Fitting a nanobody to an oily helical patch edged with charge

The target is a CobQ/CobB/MinD/ParA nucleotide binding domain-containing protein from Actinomycetes, a member of a family known for binding nucleotides. The binder is a nanobody of 118 residues, numbered here sequentially along the chain.

Target sequence: MARVHVIANQKGGVGKTTVTVNLAAVVADTLGGSTDAPPVLGVSTDPQASMLEWANRVGDALPFDFEQCHDNPALLSKLRDIDRYAHIFVDTPGSLEDESILRTVLAQADDVIVPLEPEPMSFSPAARSIQRLVVPLGVPWRVLLNNWDPRDGEADLTQTREYAAARGWPCFNTVVRHYKLHTRASAEGVTVVQYAKNRVALEARQDFFKLALEVLGGQGGTARHAAVSANGDPANDATVGVYGVNAGEHAREA

Starting binder sequence: QVQLVESGGGLVQAGGSLRLSCAASGSNFSAYIMGWYRQAPGKERELVAAIAANGSSTYYADSVKGRFTISRDNAKNTVYLQMNSLKPEDTAVYYCAALLIAPSEFYWGQGTQVTVSS

Co-folded model of the target and the binder:
């Protein structure tokens, strides 16, 4: 069965589409080496077609398969049943008026990624989205600090982490930084794996590579969660400190 | 299923270099993302570096950027961590890790000790 990763926040402009496209691209690229059939699907449910226009501009260089599904609720209700894909990344609408589509997608989610800009005006809208839409699902979810500009210093990150911690919100260790490259990527028809090879572009790719490791590593191996203390030092070869890492340890280390 | 065996750890003076190796056994090495984690006494395990299956993407923790280099040799089923300009704060047990994305599987090595003396 495919793993369905839903990128959700009902505040506009938090970078859901950029996260969806570039996370899918990095996951497909890291599997790659094969262009024949990367087992990654990107799905747009936003009727504003911005992800579709981006995918069309990338064209044949798009490293993952893409579907625009705002008008296909039958597909949206069966995402995890699509055998061809190992990972499906879903961009969601930023409007409450699309709630039945959003709930259909969220019912398919194996996990939810909630992008949050590190600025106080974003906090209450994110809190309402989390409380109303995400927490009731009972699926794993984490906040992604997105669009952080290092030139603004770390105070905004610290404040945002404190706000999340006060509410018991799990956060990714990864912070996706704000780069000029990201703000122009859709118009230029590129994803993060296609940026020009300079230091800033390599840093931008590394943000999404680290995110991919956290998204996929923390989810992997539920069946491989060993009863690890039965035979001595299994903690050292333990199932994925990734489970413990995503649930607590990585939240403090990155 | 994959088994991971680290080697190359040891004692080194500050400013020195070490090269860690992680030999993987089992099929499908070229399908794994490979990584190095470390755990210092009293601290949590942290990701140090990672490399995509095809080598196209790498990650480095800020504390090691410019000093450490991850690489892989898929013909030898081996991932390396070249550690230069070592500092006492690099002292830790270093663990090799392998992540298969499809299906999602994650494996650890047994670890190798690196000790950097002042």
């Amino acid at each position: 069965m495919a793993r369905v990763h839903v990128i959700a926040n009902q505040k506009g402009g938090v970078g859901k589409t950029t996260v969806t496209v570039n996370l899918a691209a990095v996951v497909a690229d890291t599997l790659g080496g094969s262009t024949d059939a990367p087992p990654v699907l990107g799905v747009s449910t936003d009727p504003q077609a911005s992800m579709l226009e981006w995918a069309n501009r990338v064209g044949d260089a798009l490293p993952f398969d893409f579907e625009q599904c705002h008008d296909n609720p039958a597909l949206l209700s069966k995402l995890r049943d699509i055998d061809r894909y190992a990972h499906i990344f879903v961009d969601t609408p930023g409007s409450l008026e699309d709630e039945s589509i959003l709930r259909t997608v969220l019912a398919q989610a194996d996990d939810v990624i909630v992008p949050l800009e590190p600025e106080p005006m974003s906090f209450s809208p994110a809190a309402r989205s989390i409380q109303r839409l995400v927490v009731p699902l009972g699926v794993p979810w984490r906040v992604l600090l997105n669009n952080w500009d290092p030139r603004d210093g770390e105070a905004d990150l610290t404040q945002t982490r404190e706000y999340a911690a006060a509410r018991g919100w799990p956060c990714f260790n990864t912070v996706v930084r704000h780069y000029k490259l990201h703000t122009r990527a859709s118009a230029e028809g590129v994803t993060v794996v296609q940026y020009a090879k300079n230091r800033v572009a390599l840093e931008a790719r590394q943000d999404f590579f680290k995110l991919a490791l956290e998204v996929l590593g923390g989810q992997g191996g539920t069946a491989r969660h060993a009863a690890v203390s039965a035979n001595g030092d299994p903690a050292n070869d333990a199932t994925v400190g990734v489970y413990g890492v995503n649930a607590g340890e990585h939240a403090r280390e990155a | 299923q994959v088994q991971l065996v680290e080697s190359g750890g040891g004692l080194v003076q500050a400013g020195g270099s070490l090269r860690l190796s992680c030999a993987a056994s089992g099929s499908n090495f070229s399908a794994y993302i490979m990584g190095w984690y470390r755990q210092a006494p009293g601290k949590e395990r942290e990701l140090v570096a990672a490399i995509a299956a095809n080598g196209s993407s790498t990650y480095y923790a800020d504390s090691v950027k410019g000093r450490f280099t991850i690489s892989r040799d898929n013909a030898k089923n081996t991932v390396y961590l070249q550690m230069n300009s070592l500092k006492p704060e690099d002292t830790a047990v270093y663990y090799c890790a392998a992540l298969l994305i499809a299906p999602s599987e994650f494996y650890w090595g047994q670890g190798t000790q690196v000790t950097v003396s002042s």

The site poses a mixed chemical problem. Target helices offer oily side chains, among them Leu31, Phe209, Leu213 and Leu216, but charged groups sit close by: Asp29, Arg205 and Lys210. A binder must cover the oily surface without leaving a charge badly matched. In the starting model, CDR1 placed Ile33 against Thr30, Phe209 and Leu213. CDR2 lay along Phe209 and reached Asp29 and Lys210, while CDR3 approached Leu31, His87 and Leu216.

Structures and outcomes alike were computed from models and their interface scores; nothing was measured at the bench. Each trial was compared with the running best. The modelled pose usually shifted a little as well, so any reason given is an inference.

Trial 1. The substitutions were isoleucine 101 to valine and glutamate 105 to lysine, both in CDR3. Ile101 had touched the target's Val27, Leu31, His87 and Leu216, with a backbone hydrogen bond to His87; Glu105 had no steady contact. Should both be adopted, the prediction was that the target would be held more tightly, and the pair entered the running best. Val101 kept Leu31, Leu216 and the hydrogen bond, while Lys105 only grazed Ala238. Valine is smaller but still oily, which suits the leucines, yet these contacts do not explain the gain.

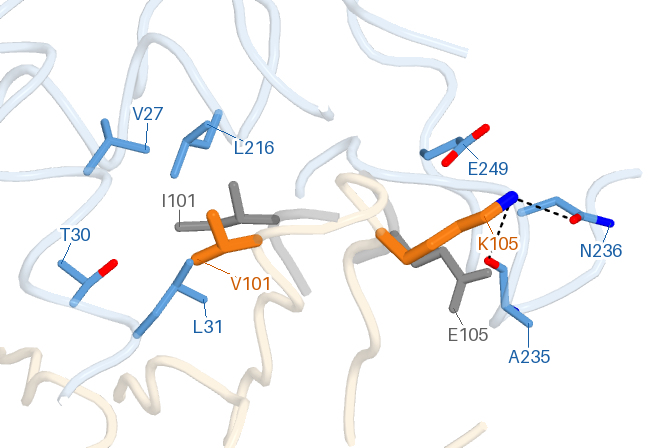
Close-up of isoleucine 101 to valine and glutamate 105 to lysine, old side chains gray and new ones orange, with the target's Val27, Thr30, Leu31, Leu216, Ala235, Asn236 and Glu249 in blue. Here and below, any dashes link polar atoms that lie close in one sampled model; the text follows the consensus of the predictions, so the two can differ.

Trial 2. The substitutions were serine 104 to histidine and tyrosine 107 to isoleucine, in CDR3. The Ser104 side chain had hydrogen-bonded to the backbone of target Leu216, and Tyr107 had rested on Pro234 and Ala235. The predicted outcome of the pair was a large loss of binding to the target, so the running best stood. His104 moved against Arg3, Ile107 found no steady contact, and Val101 lost both Leu216 and its hydrogen bond to His87. Histidine was probably too bulky for serine's place, though the change at 107 may share the blame.

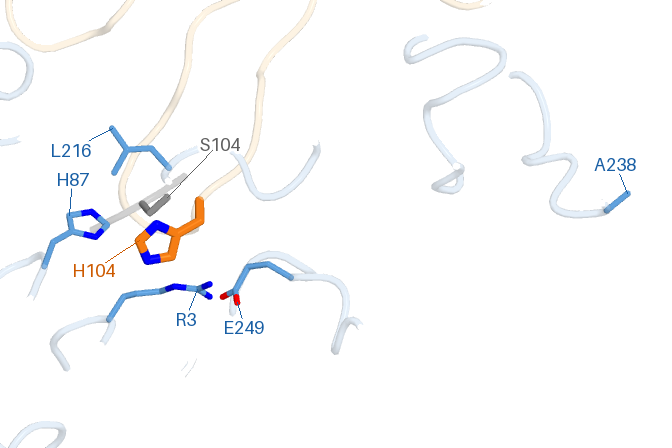
Close-up of serine 104 to histidine, with the target's Arg3, His87, Leu216, Ala238 and Glu249.

Trial 3. The substitutions were serine 56 to arginine in CDR2 and alanine 102 to arginine in CDR3. Ser56 had hydrogen-bonded to target Asp29, and Ala102 had made slight contact with Ala86. Predicted affinity of the binder for the target following the pair, with the running best as reference, decreased, and neither was kept. Arg56 formed a salt bridge with Asp29. Arg102 hydrogen-bonded to the backbone of Asp83, Arg84 and Tyr85 and lay against Arg84 and Ala86. Placing one arginine beside another may have cost more than the new bonds returned.

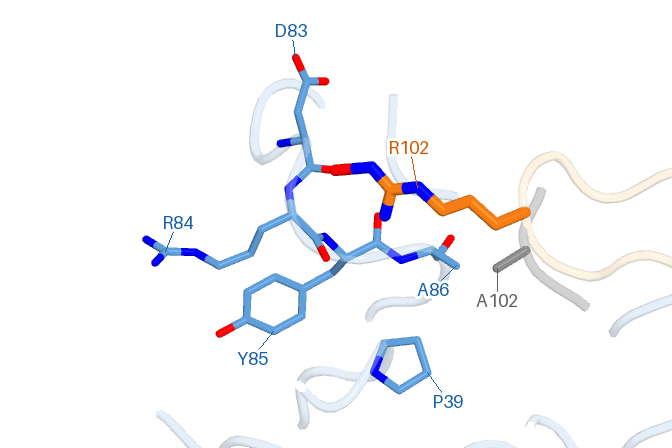
Close-up of alanine 102 to arginine, with the target's Pro39, Asp83, Arg84, Tyr85 and Ala86.

Trial 4. The substitutions were threonine 58 to isoleucine in CDR2 and serine 104 to alanine in CDR3. Thr58 had only brushed Gln206 and Phe209; Ser104 had its side-chain hydrogen bond to the Leu216 backbone. Should both be adopted, the target was predicted to be held more tightly, and they joined the running best. Ile58 made a backbone hydrogen bond to Gln206, and Ala104 gave up the old bond but nestled against Leu216. A small, nonpolar residue plausibly suits a leucine neighbor, though the two changes were not tested apart.

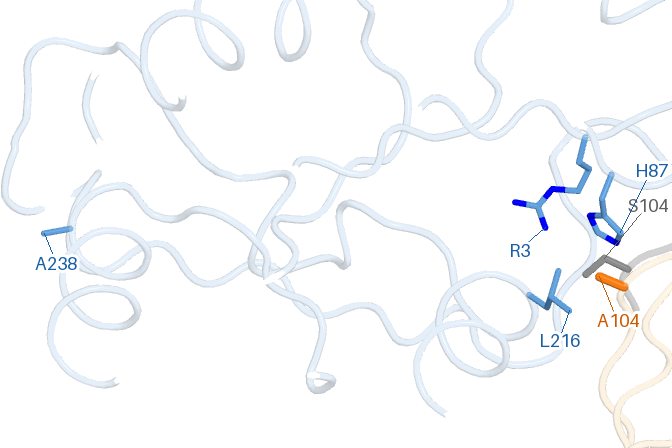
Close-up of serine 104 to alanine, with the target's Arg3, His87, Leu216 and Ala238.

Trial 5. The substitutions were asparagine 54 to glutamate in CDR2 and phenylalanine 106 to asparagine in CDR3. Asn54 had lightly touched Asp29, and Phe106 had covered Gly217. The predicted outcome of the pair was a large loss of binding to the target, and the running best was unchanged. Glu54 settled against Gly32, the Asn106 side chain hydrogen-bonded to the Gly217 backbone, and Ala104 lost Leu216. A negative glutamate near Asp29 is a likely source of repulsion, but the loss of Phe106 cannot be separated from it.

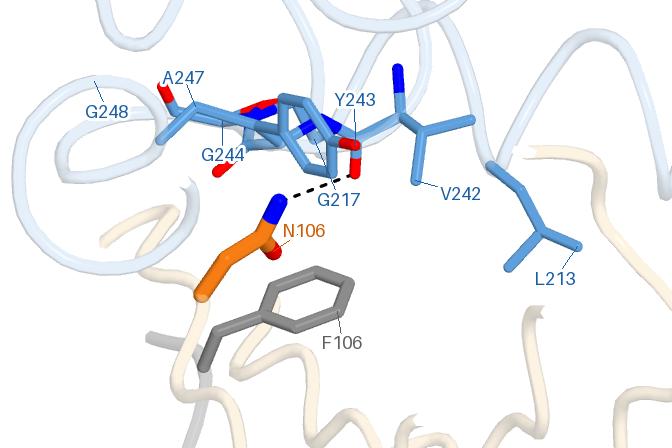
Close-up of phenylalanine 106 to asparagine, with the target's Leu213, Gly217, Val242, Tyr243, Gly244, Ala247 and Gly248.

Trial 6. The substitutions were alanine 52 to valine in CDR2 and proline 103 to tyrosine in CDR3. Ala52 had sat on Phe209, while Pro103 had no steady contact. Predicted affinity for the target following the pair, with the running best as reference, decreased greatly, and both were dropped. Val52 still met Phe209, and Tyr103 and Ala104 now approached Arg3. However, Ser56 lost Asp29, Ser57 lost Phe209 and Tyr59 lost its hydrogen bond to Lys210. The added bulk may have pushed CDR2 out of place, though which residue did so is unclear.

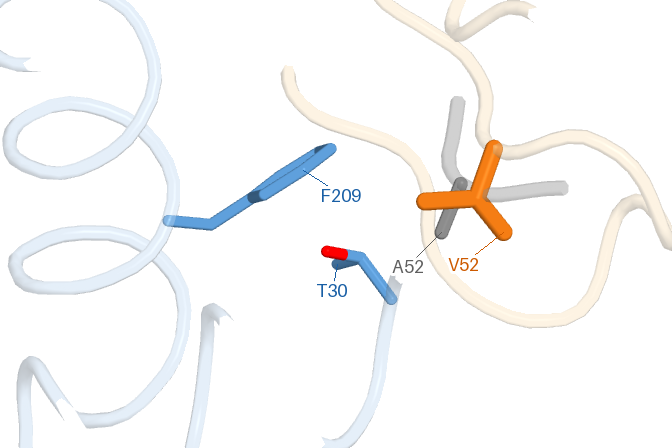
Close-up of alanine 52 to valine, with the target's Thr30 and Phe209.

Trial 7. The substitutions were phenylalanine 29 to tyrosine in CDR1 and serine 57 to leucine in CDR2. Phe29 had no steady contact; Ser57 had hydrogen-bonded to Arg205 and rested on Phe209. Should both be adopted, the model predicted that the target would be held more tightly, and they were carried forward. Tyr29 still touched nothing steadily, whereas Leu57 lay over Arg205 and Phe209. Ala52 lost Phe209, and Ile58 lost its hydrogen bond to Gln206. Leucine's larger oily surface probably suits Phe209 better than serine's, although the pair was not split.

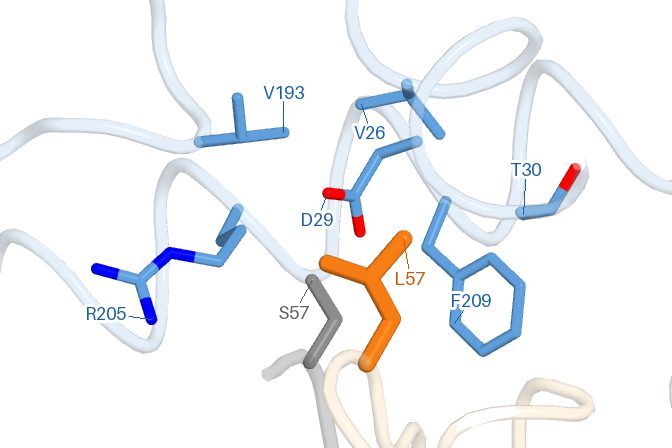
Close-up of serine 57 to leucine, with the target's Val26, Asp29, Thr30, Val193, Arg205 and Phe209.

Trial 8. Serine 56 to arginine and alanine 102 to arginine were tried together again, now on the newer running best. Ser56 had its hydrogen bond to Asp29, and Ala102 now rested on Leu31. The predicted outcome was again a loss of binding to the target, and the running best stood. Arg56 regained the salt bridge with Asp29 but came near Lys197, a like charge. Arg102 left Leu31 for Pro39 and Ala86 and hydrogen-bonded to the Arg84 backbone. Trading a small oily contact for a charge near Arg84 is a plausible cost.

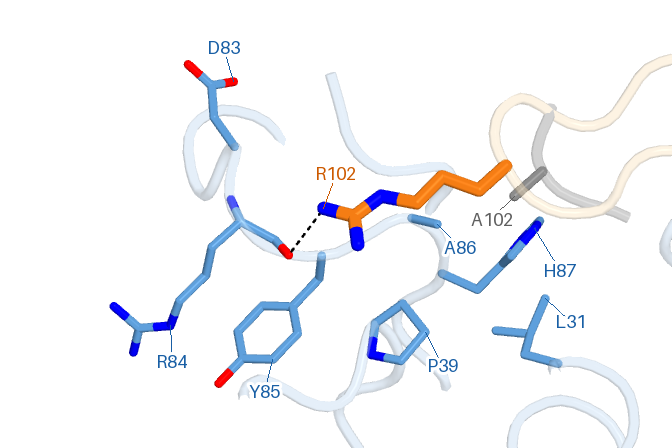
Close-up of alanine 102 to arginine, with the target's Leu31, Pro39, Asp83, Arg84, Tyr85, Ala86 and His87.

Trial 9. The substitutions were leucine 57 to methionine and tyrosine 59 to arginine, both in CDR2. Leu57 had covered Arg205 and Phe209; Tyr59 had covered Gln206, Phe209 and Lys210. Predicted affinity for the target following the pair, with the running best as reference, fell sharply, and neither was kept. Met57 touched Val26, Asp29, Arg205 and Phe209, and Arg59 kept tyrosine's three neighbors. Arg59 now set positive charge beside Lys210, a likely penalty, while Ala104 also lost Leu216.

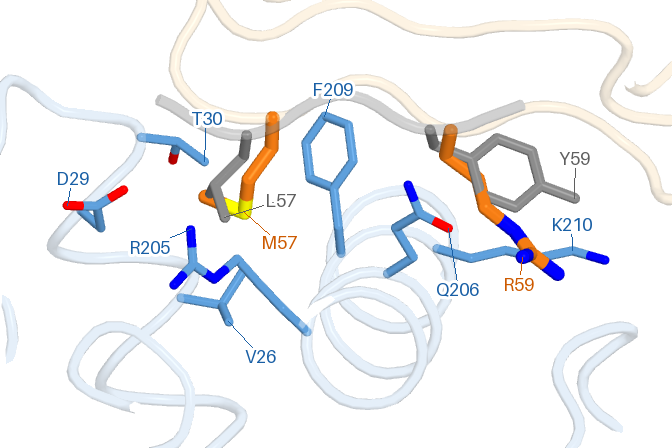
Close-up of leucine 57 to methionine and tyrosine 59 to arginine, with the target's Val26, Asp29, Thr30, Arg205, Gln206, Phe209 and Lys210.

Trial 10. The substitutions were leucine 57 to threonine and tyrosine 59 to arginine. The old residues were those of the previous trial, with the same contacts. Should both be adopted, the prediction was that the target would be held much more weakly, and the running best remained. The model gave no placement reliable enough to read new contacts from. Repulsion between Arg59 and Lys210 is again a reasonable suspicion, but no more than that.

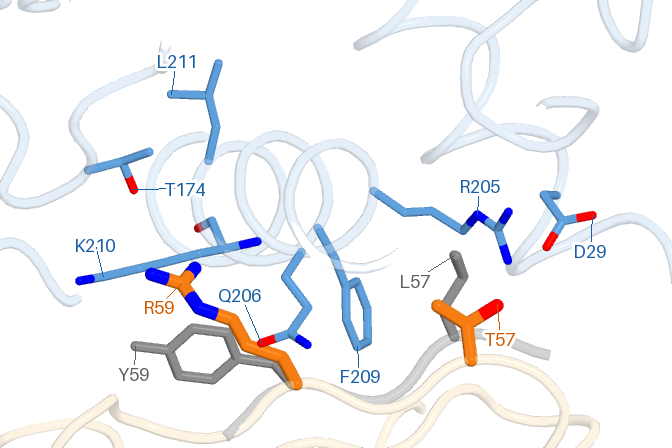
Close-up of tyrosine 59 to arginine and leucine 57 to threonine, laid onto the earlier design's pose, with the target's Asp29, Thr174, Arg205, Gln206, Phe209, Lys210 and Leu211.

Trial 11. The substitutions were tyrosine 32 to asparagine in CDR1 and serine 56 to arginine in CDR2. Tyr32 had no steady contact, and Ser56 had its hydrogen bond to Asp29. The predicted outcome of the pair was a gain in binding to the target, and both entered the running best. Arg56 formed a salt bridge with Asp29, Asn54 hydrogen-bonded to the same residue, and Trp108 reached Gly221. Asn32 lightly met Thr30 and Leu31, while Leu99 lost Leu213. Opposite charges at 56 and Asp29 probably helped, though Asn32 may have contributed.

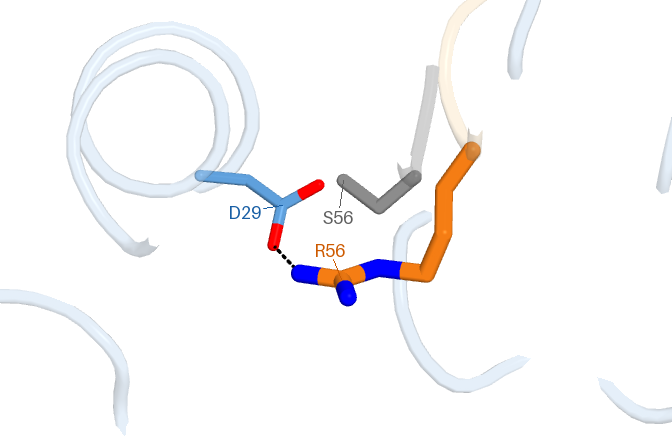
Close-up of serine 56 to arginine, with the target's Asp29.

Trial 12. The substitutions were leucine 57 to asparagine and tyrosine 59 to arginine. Leu57 now touched Asp29, Thr30, Arg205 and Phe209, and Tyr59 touched Phe209 and Lys210. Predicted affinity for the target following the pair, with the running best as reference, decreased greatly, and both were rejected. Once more the modelled placement was too uncertain to yield contacts. Polar asparagine would be expected to suit Phe209 less well than leucine, but Arg59 is an equally possible cause.

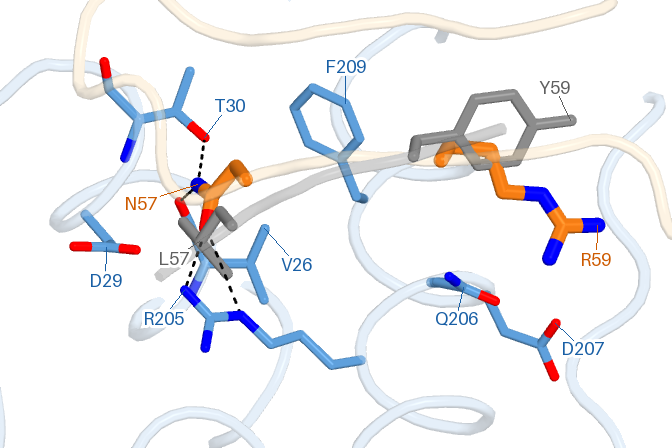
Close-up of leucine 57 to asparagine and tyrosine 59 to arginine, with the target's Val26, Asp29, Thr30, Arg205, Gln206, Asp207 and Phe209.

Trial 13. The substitutions were alanine 50 to tyrosine and tyrosine 59 to serine, both in CDR2. Ala50 had rested on Phe209, and Tyr59 on Phe209 and Lys210. Should both be adopted, the target was predicted to be held much more weakly, and the running best stood. Tyr50 reached Phe209 and Leu213, and Ser59 still met Phe209 and Lys210, but Trp108 lost Gly221. Serine offers far less surface than tyrosine, which may explain part of the loss; crowding by Tyr50 cannot be excluded.

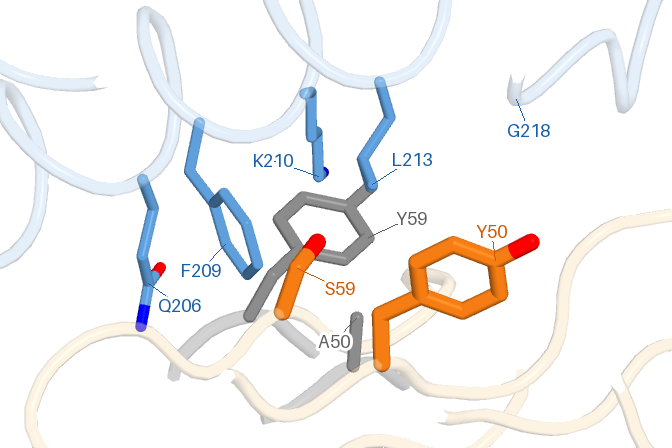
Close-up of tyrosine 59 to serine and alanine 50 to tyrosine, with the target's Gln206, Phe209, Lys210, Leu213 and Gly218.

Trial 14. The substitutions were isoleucine 33 to asparagine in CDR1 and phenylalanine 106 to leucine in CDR3. Ile33 had filled the space by Thr30, Phe209 and Leu213, and Phe106 had covered Gly217. The predicted outcome of the pair was a loss of binding to the target, and neither was kept. The Asn33 side chain hydrogen-bonded to the Leu31 backbone, and Leu106 stayed on Gly217. Asn54 lost its hydrogen bond to Asp29, and Ala102 lost Leu31. A polar residue is probably a poor replacement for isoleucine beside Phe209 and Leu213.

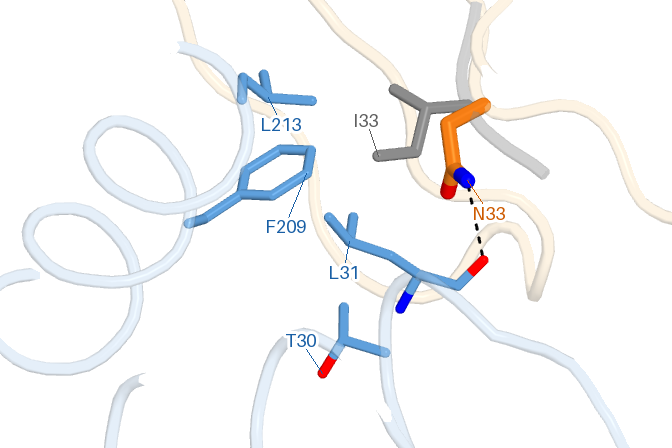
Close-up of isoleucine 33 to asparagine, with the target's Thr30, Leu31, Phe209 and Leu213.

The overall best was therefore the running best set in trial 11, which combined the substitutions of trials 1, 4, 7 and 11. It was predicted to bind far better than the starting design.

Final binder sequence: QVQLVESGGGLVQAGGSLRLSCAASGSNYSANIMGWYRQAPGKERELVAAIAANGRLIYYADSVKGRFTISRDNAKNTVYLQMNSLKPEDTAVYYCAALLVAPAKFYWGQGTQVTVSS

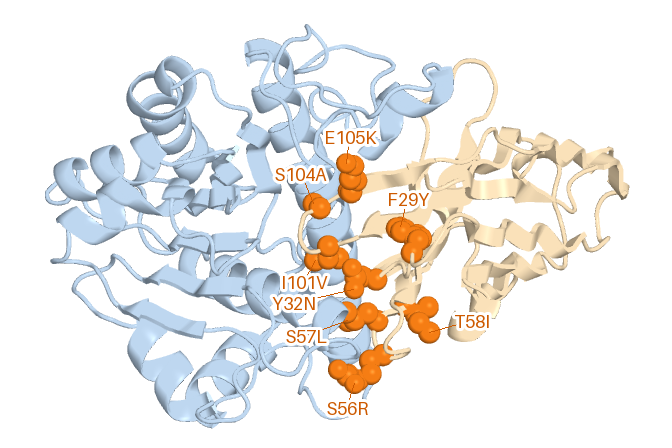
The whole final complex, with the target pale blue, the binder pale orange and the side chains that differ from the start shown as orange spheres.

What this target wants from a binder, as far as the predictions go, is an oily center with well-placed charge at its edge. They favor isoleucine at 33 and leucine at 57 around Phe209, and tyrosine at 59 over Phe209 and Lys210. Every replacement of Tyr59 came out far worse, though always alongside another change. Small residues are favored at 50 and 52, where larger ones accompanied large losses. In CDR3, valine at 101 and alanine at 102 and 104 suit Leu31 and Leu216, and phenylalanine at 106 suits Gly217. Toward Asp29, the predictions favor arginine at 56 with asparagine at 54. Arg56 was present in two losses as well as one gain, and both losses also carried Arg102. The things to avoid are positive charge near Lys210 or Arg84, negative charge near Asp29, and bulk at 104. Since the substitutions came in pairs, each of these lessons deserves a test on its own.